The target is a TetR/AcrR family transcriptional regulator from Lentzea. Its binding site is mostly helical, with hydrophobic patches flanked by charged side chains.

Target sequence: MRGLTHRAVDRRAGLPEGSTSAYFRTRKALIEGFVARLAEQEQQEIVLDPTDLAGGIARTIDGWLVERNRTLARYAAMLEATHHPELKTIMVHSPREQATALAEALGHEDPERAGAHFTAFIEGLLFYRLVGGGSTAGPAPGTEESVRDLKNAVEKALRP

The starting design is a 69-residue minibinder: MFFDADDEVEELREMIARGYSKETIDDILDGVEDILYDLATGRDPDDESEEEVAARRARRRARRRRRRR

Predicted complex (target, then binder):
Amino acid sequence: MRGLTHRAVDRRAGLPEGSTSAYFRTRKALIEGFVARLAEQEQQEIVLDPTDLAGGIARTIDGWLVERNRTLARYAAMLEATHHPELKTIMVHSPREQATALAEALGHEDPERAGAHFTAFIEGLLFYRLVGGGSTAGPAPGTEESVRDLKNAVEKALRP
Amino acid sequence: MFFDADDEVEELREMIARGYSKETIDDILDGVEDILYDLATGRDPDDESEEEVAARRARRRARRRRRRR
Repeated sequence: MRGLTHRAVDRRAGLPEGSTSAYFRTRKALIEGFVARLAEQEQQEIVLDPTDLAGGIARTIDGWLVERNRTLARYAAMLEATHHPELKTIMVHSPREQATALAEALGHEDPERAGAHFTAFIEGLLFYRLVGGGSTAGPAPGTEESVRDLKNAVEKALRP
Repeated sequence: MFFDADDEVEELREMIARGYSKETIDDILDGVEDILYDLATGRDPDDESEEEVAARRARRRARRRRRRR
């Protein structure tokens, strides 16, 4: 994380020198603030459709694919966390409680493990579609084709 | 979905409650996002035009204004 300094943030934000340090004293606080705001943004973007659960989740993932810059920034933050044990809690505990609750509602025998597997599946889809082979060969984010493809994958992942 | 950041979210809300500017917090965290994106992709910030930077900032501010309404 060589480029993430208070001075660099002030320059990128167009703020007077010293502004960032007055708000976030340490690099850890900067990363935590970024992750906190990201978690809120992602939560607000979740589409819950009780009549079409897989369709709602597919639209959610597609919306995150459209937010390409933010998601790639998230990957950089996740890799930084591997170098800093103090950040590990943020990365480890995200959003397993919600996935566990979903797995429990769907009747999985081991909801915590099923929720973890589902979270890993969603992360893999997102990475594959942004960075992997799906970024060139897959449907374009923000299209009906993209949502349809994601829905097919999500339906399989939700089955007990 | 990906981050359980409840404590960190509460900390941001407490900052705003204490009088820190939400607009400035958003400007700072947008800057963090841009730096992290550059690190992830190898993008040279010098290759971006002033117009591209200004357009990105304007879209972010417009998005935030819509959410406030």

The binder's opening loop rests against target W64, R74 and I122, while its second helix runs across target Y23, F24, F34 and R37. All structures and binding effects here are computed rather than measured, so they may be mistaken. Each mutant is made from, and compared with, the best design so far, called the reference. Substitutions always refer to the binder.

## Mutant 1

Are I25L, A55R and R66A deleterious to binding? No, they are predicted to be neutral, and the reference stays. In helix 2, leucine keeps isoleucine's contact with target Y23 and adds F24. Binder positions 55 and 66, in helix 3, have no lasting contact before or after.

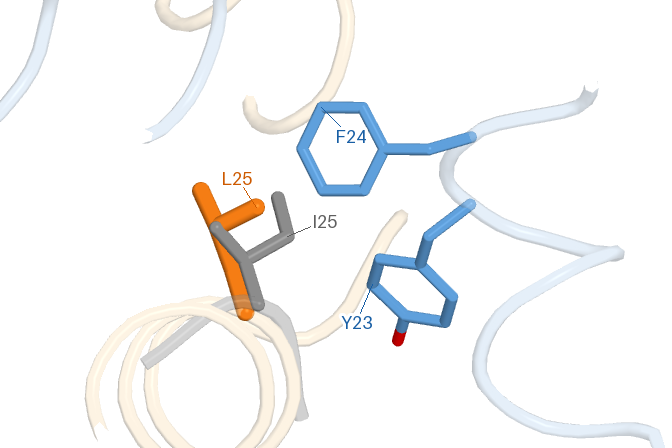
I25L is shown beside target Y23 and F24, with the old side chain gray, the new one orange and target residues blue. Only one of the repeated predictions is pictured each time, with dashes for its possible hydrogen bonds; the description keeps to bonds found in a majority of the models.

## Mutant 2

Would dropping F3L, S21P and R57K from the panel mean missing a better binder? No, drop them; predicted binding declines. The smaller L3 gives up target V35 and M78, though it reaches L38, A39 and R96. Proline, lacking an amide hydrogen, loses S21's backbone hydrogen bond to target Y23, and K57 loses arginine's bond to the target R12 backbone. Any of these could matter.

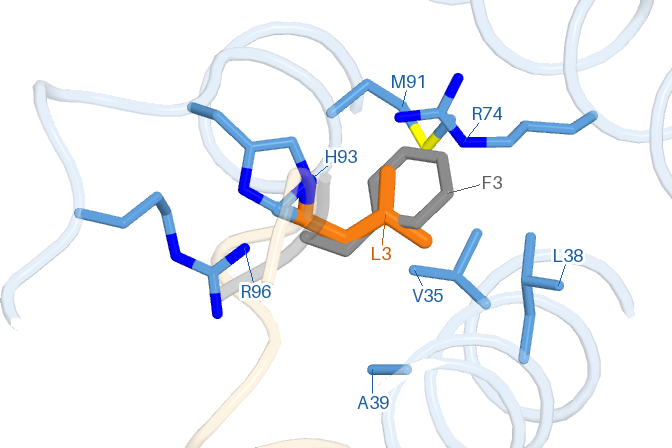
F3L appears with nearby target residues, including V35, R74 and M91.

## Mutant 3

How do A5S, L36F and E50D affect the favorability of binding? It is essentially unaffected in the model, so none is kept. Phenylalanine retains L36's contacts and extends to target L4, A77 and E80, without evident benefit. Binder S5 and D50 make no steady contact.

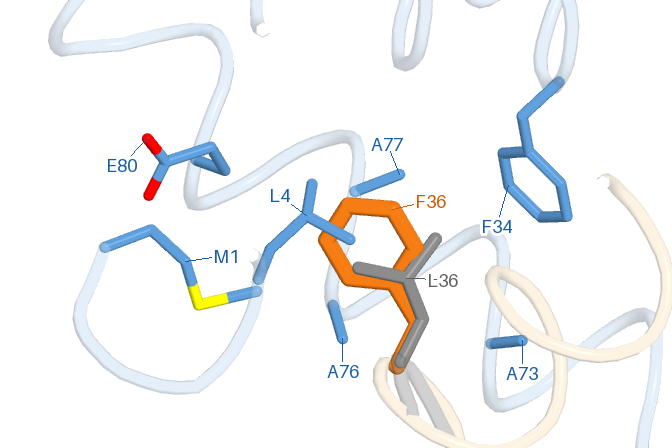
L36F is shown among target residues including L4, F34 and A77.

## Mutant 4

Is binding enhanced by L39Y, E48A and V53I? Yes, it is predicted to be enhanced, and this mutant becomes the reference. Tyrosine keeps leucine's contact with target M1 and hydrogen-bonds to the backbone of R2 and G3. Two previously unengaged binder positions join in: A48, in a loop, forms a backbone hydrogen bond to target R11, and I53, in helix 3, lies against target R11 and R12. Arginine's long hydrocarbon stem plausibly suits isoleucine, but no single substitution can take the credit.

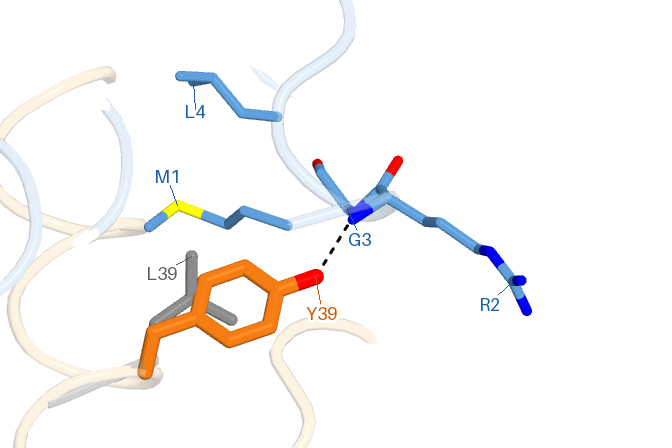
L39Y is shown beside target M1, R2, G3 and L4.

## Mutant 5

Do E8G, E11K and Y37E represent an improvement? Yes, a predicted improvement, and all three carry forward into the new reference. In helix 1, glycine removes an acid close to target E32, and K11 forms a salt bridge with that same residue, although it sits near the like-charged target K28. Binder E37 keeps tyrosine's contact with target N69 but loses L72. Better charge matching around target E32 is a plausible explanation.

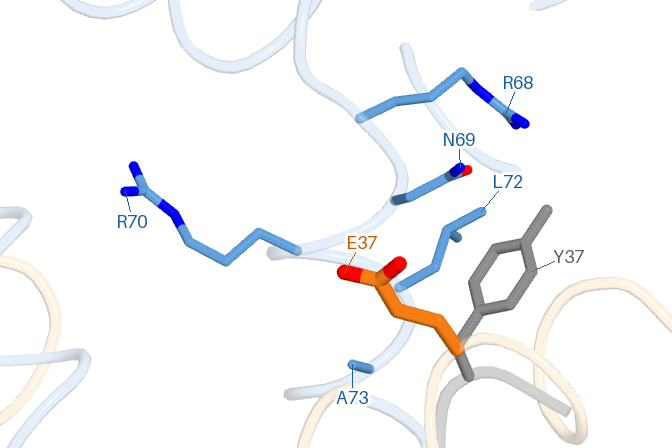
Y37E appears with target residues including N69 and L72.

## Mutant 6

Would I regret ordering Y20R, Y39E and A48V? Not really; modelled binding is unchanged, as is the reference. Binder R20 still touches target Y23 and adds a hydrogen bond to the A22 backbone. E39 trades tyrosine's contact with target A76 for a bond to the G3 backbone. V48 preserves alanine's backbone bond to target R11.

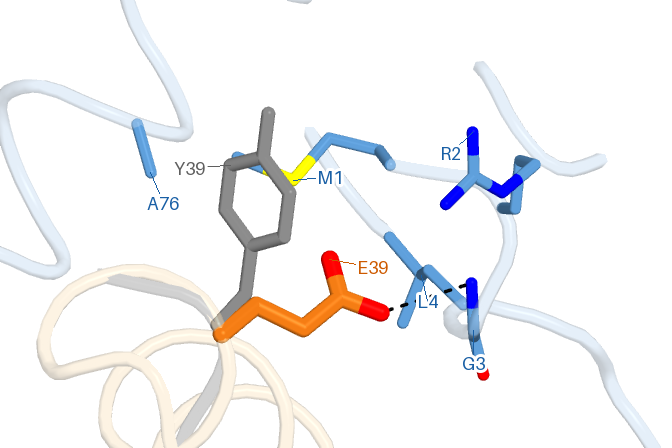
Y39E is shown near target M1, G3 and A76.

## Mutant 7

Do D4S, I25L and E50D harm binding? No, they are computed to be neutral and are left behind. Serine loses D4's contact with target H93, L25 again adds target F24, and the shorter D50 maintains glutamate's salt bridge with target R11.

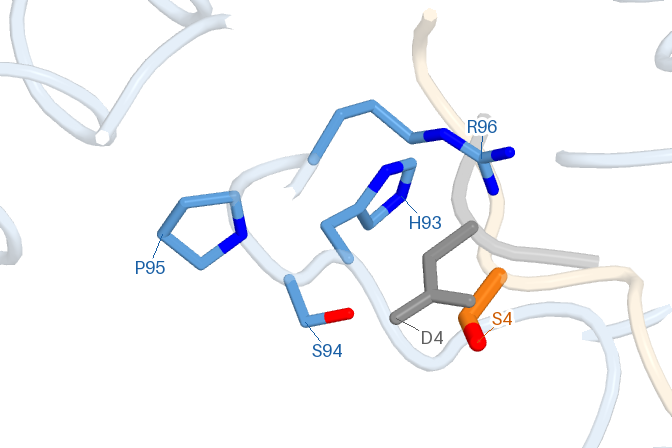
D4S sits beside target H93, S94, P95 and R96.

## Mutant 8

If I skip F2I, L29Y and L36V, am I missing a better binder? No; predicted binding falls sharply. Binder F2 nestles among target W64, I122, E123 and L126, whereas I2 only grazes a different stretch, K88 to I90. The shorter V36 loses target F34, although Y29 picks it up. Lost hydrophobic packing at either binder position 2 or 36 could explain the fall.

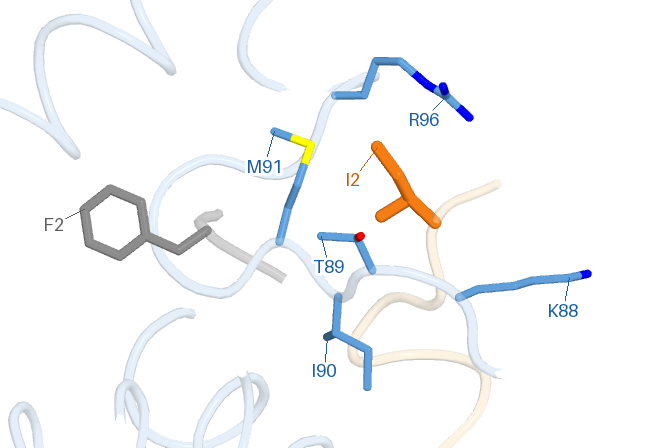
F2I is shown near target K88, T89 and I90, with the old binder laid onto the new pose.

## Mutant 9

What happens to the favorability of binding with E33M, A48E and S49Q? It goes down in the model, so the reference holds. Methionine still touches target F34 but cannot replace E33's salt bridge to target R37. Restoring binder E48 removes the backbone bond to target R11, and Q49 loses serine's faint contact there. The missing links to these arginines may be responsible.

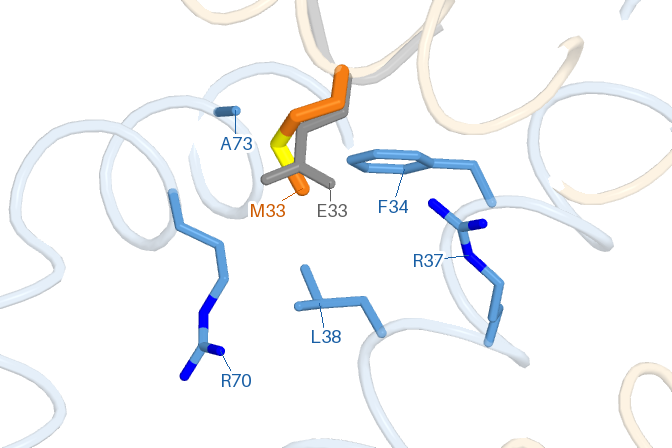
E33M appears with target residues including F34, R37 and R70.

## Mutant 10

Is binding strengthened by T24Y, D26E and Y39Q? No, it is predicted to diminish, and the mutant is set aside. Binder Y24 adds target L15, E26 keeps aspartate's bonds to target R37, and Q39 loses target A76. That last contact also disappears in neutral mutants, so these local changes explain little. Farther away, binder F2 loses target W64, I122 and E123, which may contribute.

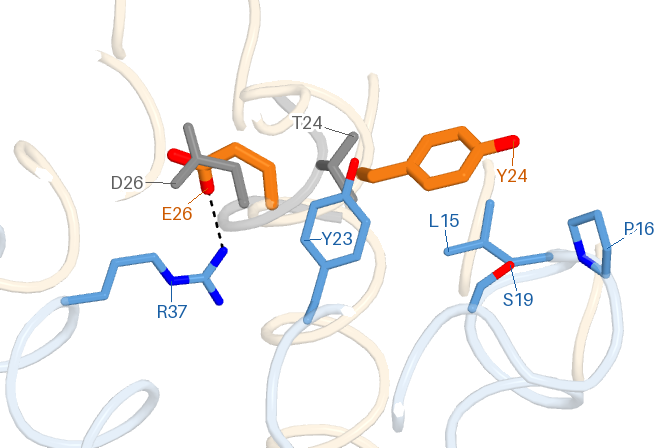
T24Y and D26E are shown with target L15, Y23 and R37.

## Mutant 11

Is the F3L, Y20W and I53D mutant an improvement? No, it is a predicted regression and is not kept. Leucine retains target A39 but loses F3's contacts with target V35, R74 and M78. Binder D53 swaps packing against target R11 and R12 for a salt bridge to R11, while W20 adds target A22. Both mutants containing F3L fare worse, suggesting that the ring matters, though neither isolates it.

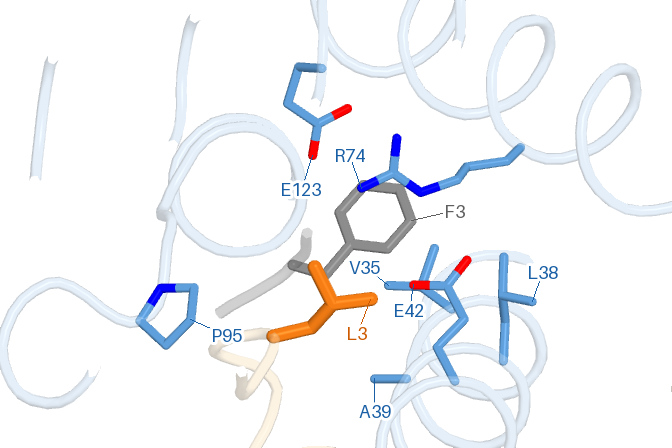
F3L is shown among target residues including V35, A39 and R74.

## Mutant 12

Are D4S, K11R and S49T an order I'd regret? Not really; expected binding is about the same, and the reference stands. Arginine preserves K11's salt bridge to target E32, so either positive side chain seems to serve. Binder S4 loosens the contact with target H93, and T49, like serine, only brushes target R11.

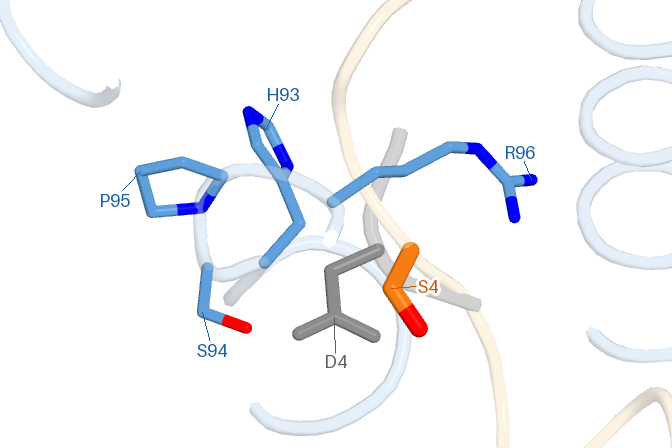
D4S appears alongside target H93 through R96.

## Mutant 13

Are L36V, E37H and D38W detrimental to binding? Yes, severely so in the prediction, and they are discarded. Valine again loses leucine's contact with target F34, and tryptophan replaces D38's salt bridge to target R12 with a glancing touch. Binder H37 gains a hydrogen bond to target N69, apparently too little to compensate.

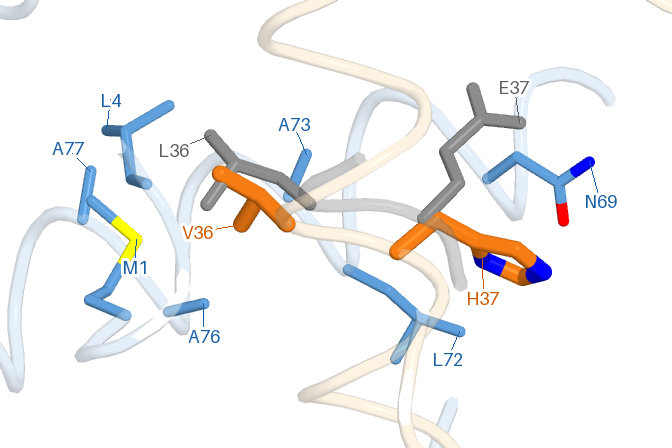
L36V and E37H are shown with target residues including M1, N69 and A73.

## Mutant 14

Would leaving out F2V, E37L and R57Q cost me a better binder? No, leave them out; computed binding declines. Valine loses all of F2's steady contacts, probably because it is too small to fill the ring's place. Binder L37 adds target L72, while Q57 loses arginine's hydrogen bond to the target R12 backbone, another possible cost.

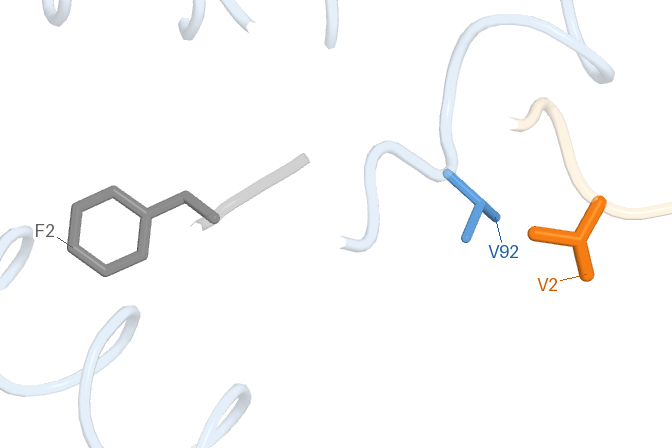
F2V is shown near target V92, with the old binder laid onto the new pose.

## Mutant 15

How does the favorability of binding respond to R13E, L36F and R69Q? It is predicted to hold level, leaving the reference in place. Binder F36 keeps leucine's contacts and adds target L4, I31, A76 and A77. E13 loses arginine's marginal contact with target E40, and binder position 69 stays off the interface.

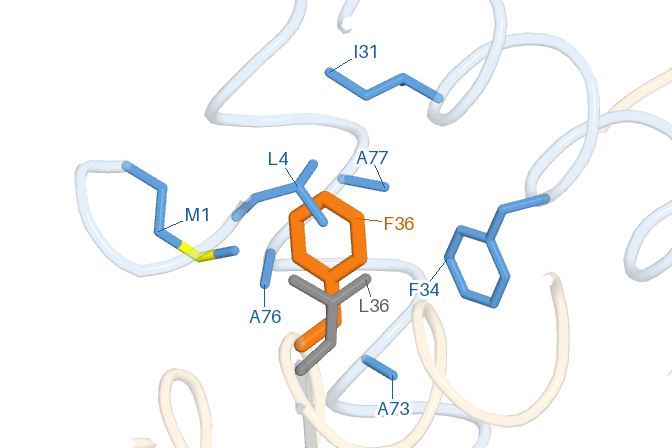
L36F appears among target residues including I31, F34 and A77.

## Mutant 16

Do V9T, S21A and R64E enhance binding? No, predicted binding is greatly diminished, and none is retained. In helix 1, polar threonine only skims target A36 and E40, where valine sits snugly. Binder A21 keeps the backbone bond to target Y23, and E64 removes a positive charge near target R37. Elsewhere, binder A48 and E50 lose their bonds to target R11. These changes do not clearly explain so large a drop.

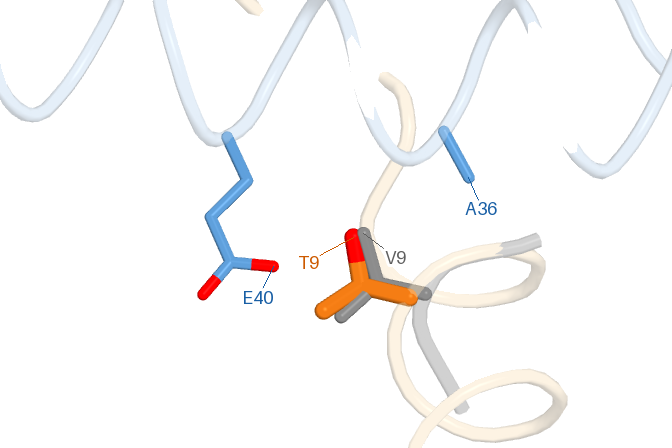
V9T is shown beside target A36 and E40.

## Mutant 17

Would ordering D4S, L36F and E50D be cause for regret? Not really; modelled binding is unchanged, and the reference remains. Binder S4 lets go of target H93, and D50 keeps the salt bridge to target R11. F36 again touches more of the target than leucine does, a reminder that extra contact need not improve predicted binding.

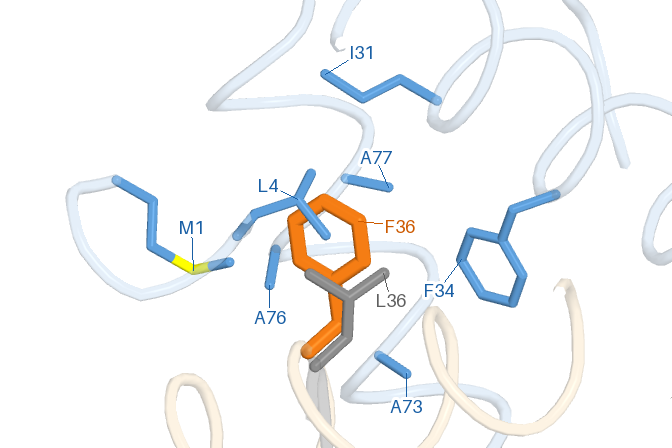
L36F is shown with target residues including L4, I31 and F34.

## What the target wants

The best design overall is mutant 5, which carries E8G, E11K, Y37E, L39Y, E48A and V53I. It is predicted to bind better than the start, with a confidently modelled interface.

Its sequence: MFFDADDGVEKLREMIARGYSKETIDDILDGVEDILEDYATGRDPDDASEEEIAARRARRRARRRRRRR

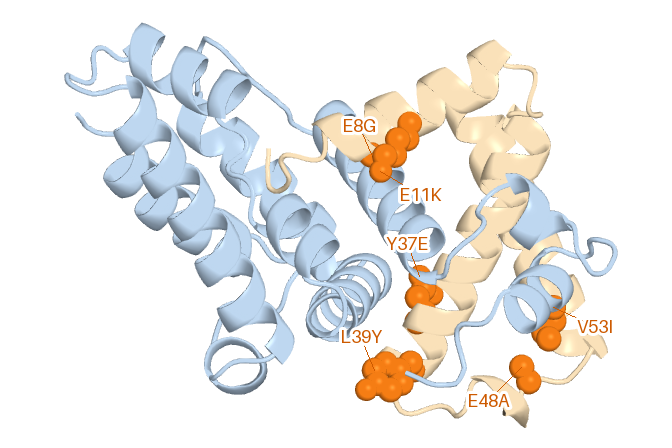
The final complex shows the target in pale blue and the binder in pale orange, with side chains that differ from the start as orange spheres.

Because the substitutions come in groups, lessons about single positions are inferences. The predictions favor phenylalanines at binder positions 2 and 3, the first against target W64 and I122, the second against target V35, R74 and M78. In helix 2, binder I28, V32 and I35 form a hydrophobic face that goes untested. Beside them, position 36 appears to need enough reach to touch target F34, which leucine and phenylalanine both provide.

Around this core, the predictions favor complementary charge: acids at binder positions 26, 30 and 33 for target R37, at 38 for target R12 and at 50 for target R11. Near target E32, they favor lysine or arginine at binder position 11 and no acid at 8. Alanine or valine at binder position 48 and isoleucine at 53 suit the patch around target R11.

The substitutions to avoid are those that accompany weaker predicted binding: aliphatic replacements for binder F2 or F3, valine at 36, threonine at 9, acids at 48 or 53, and removal of the acids at 33 or 38.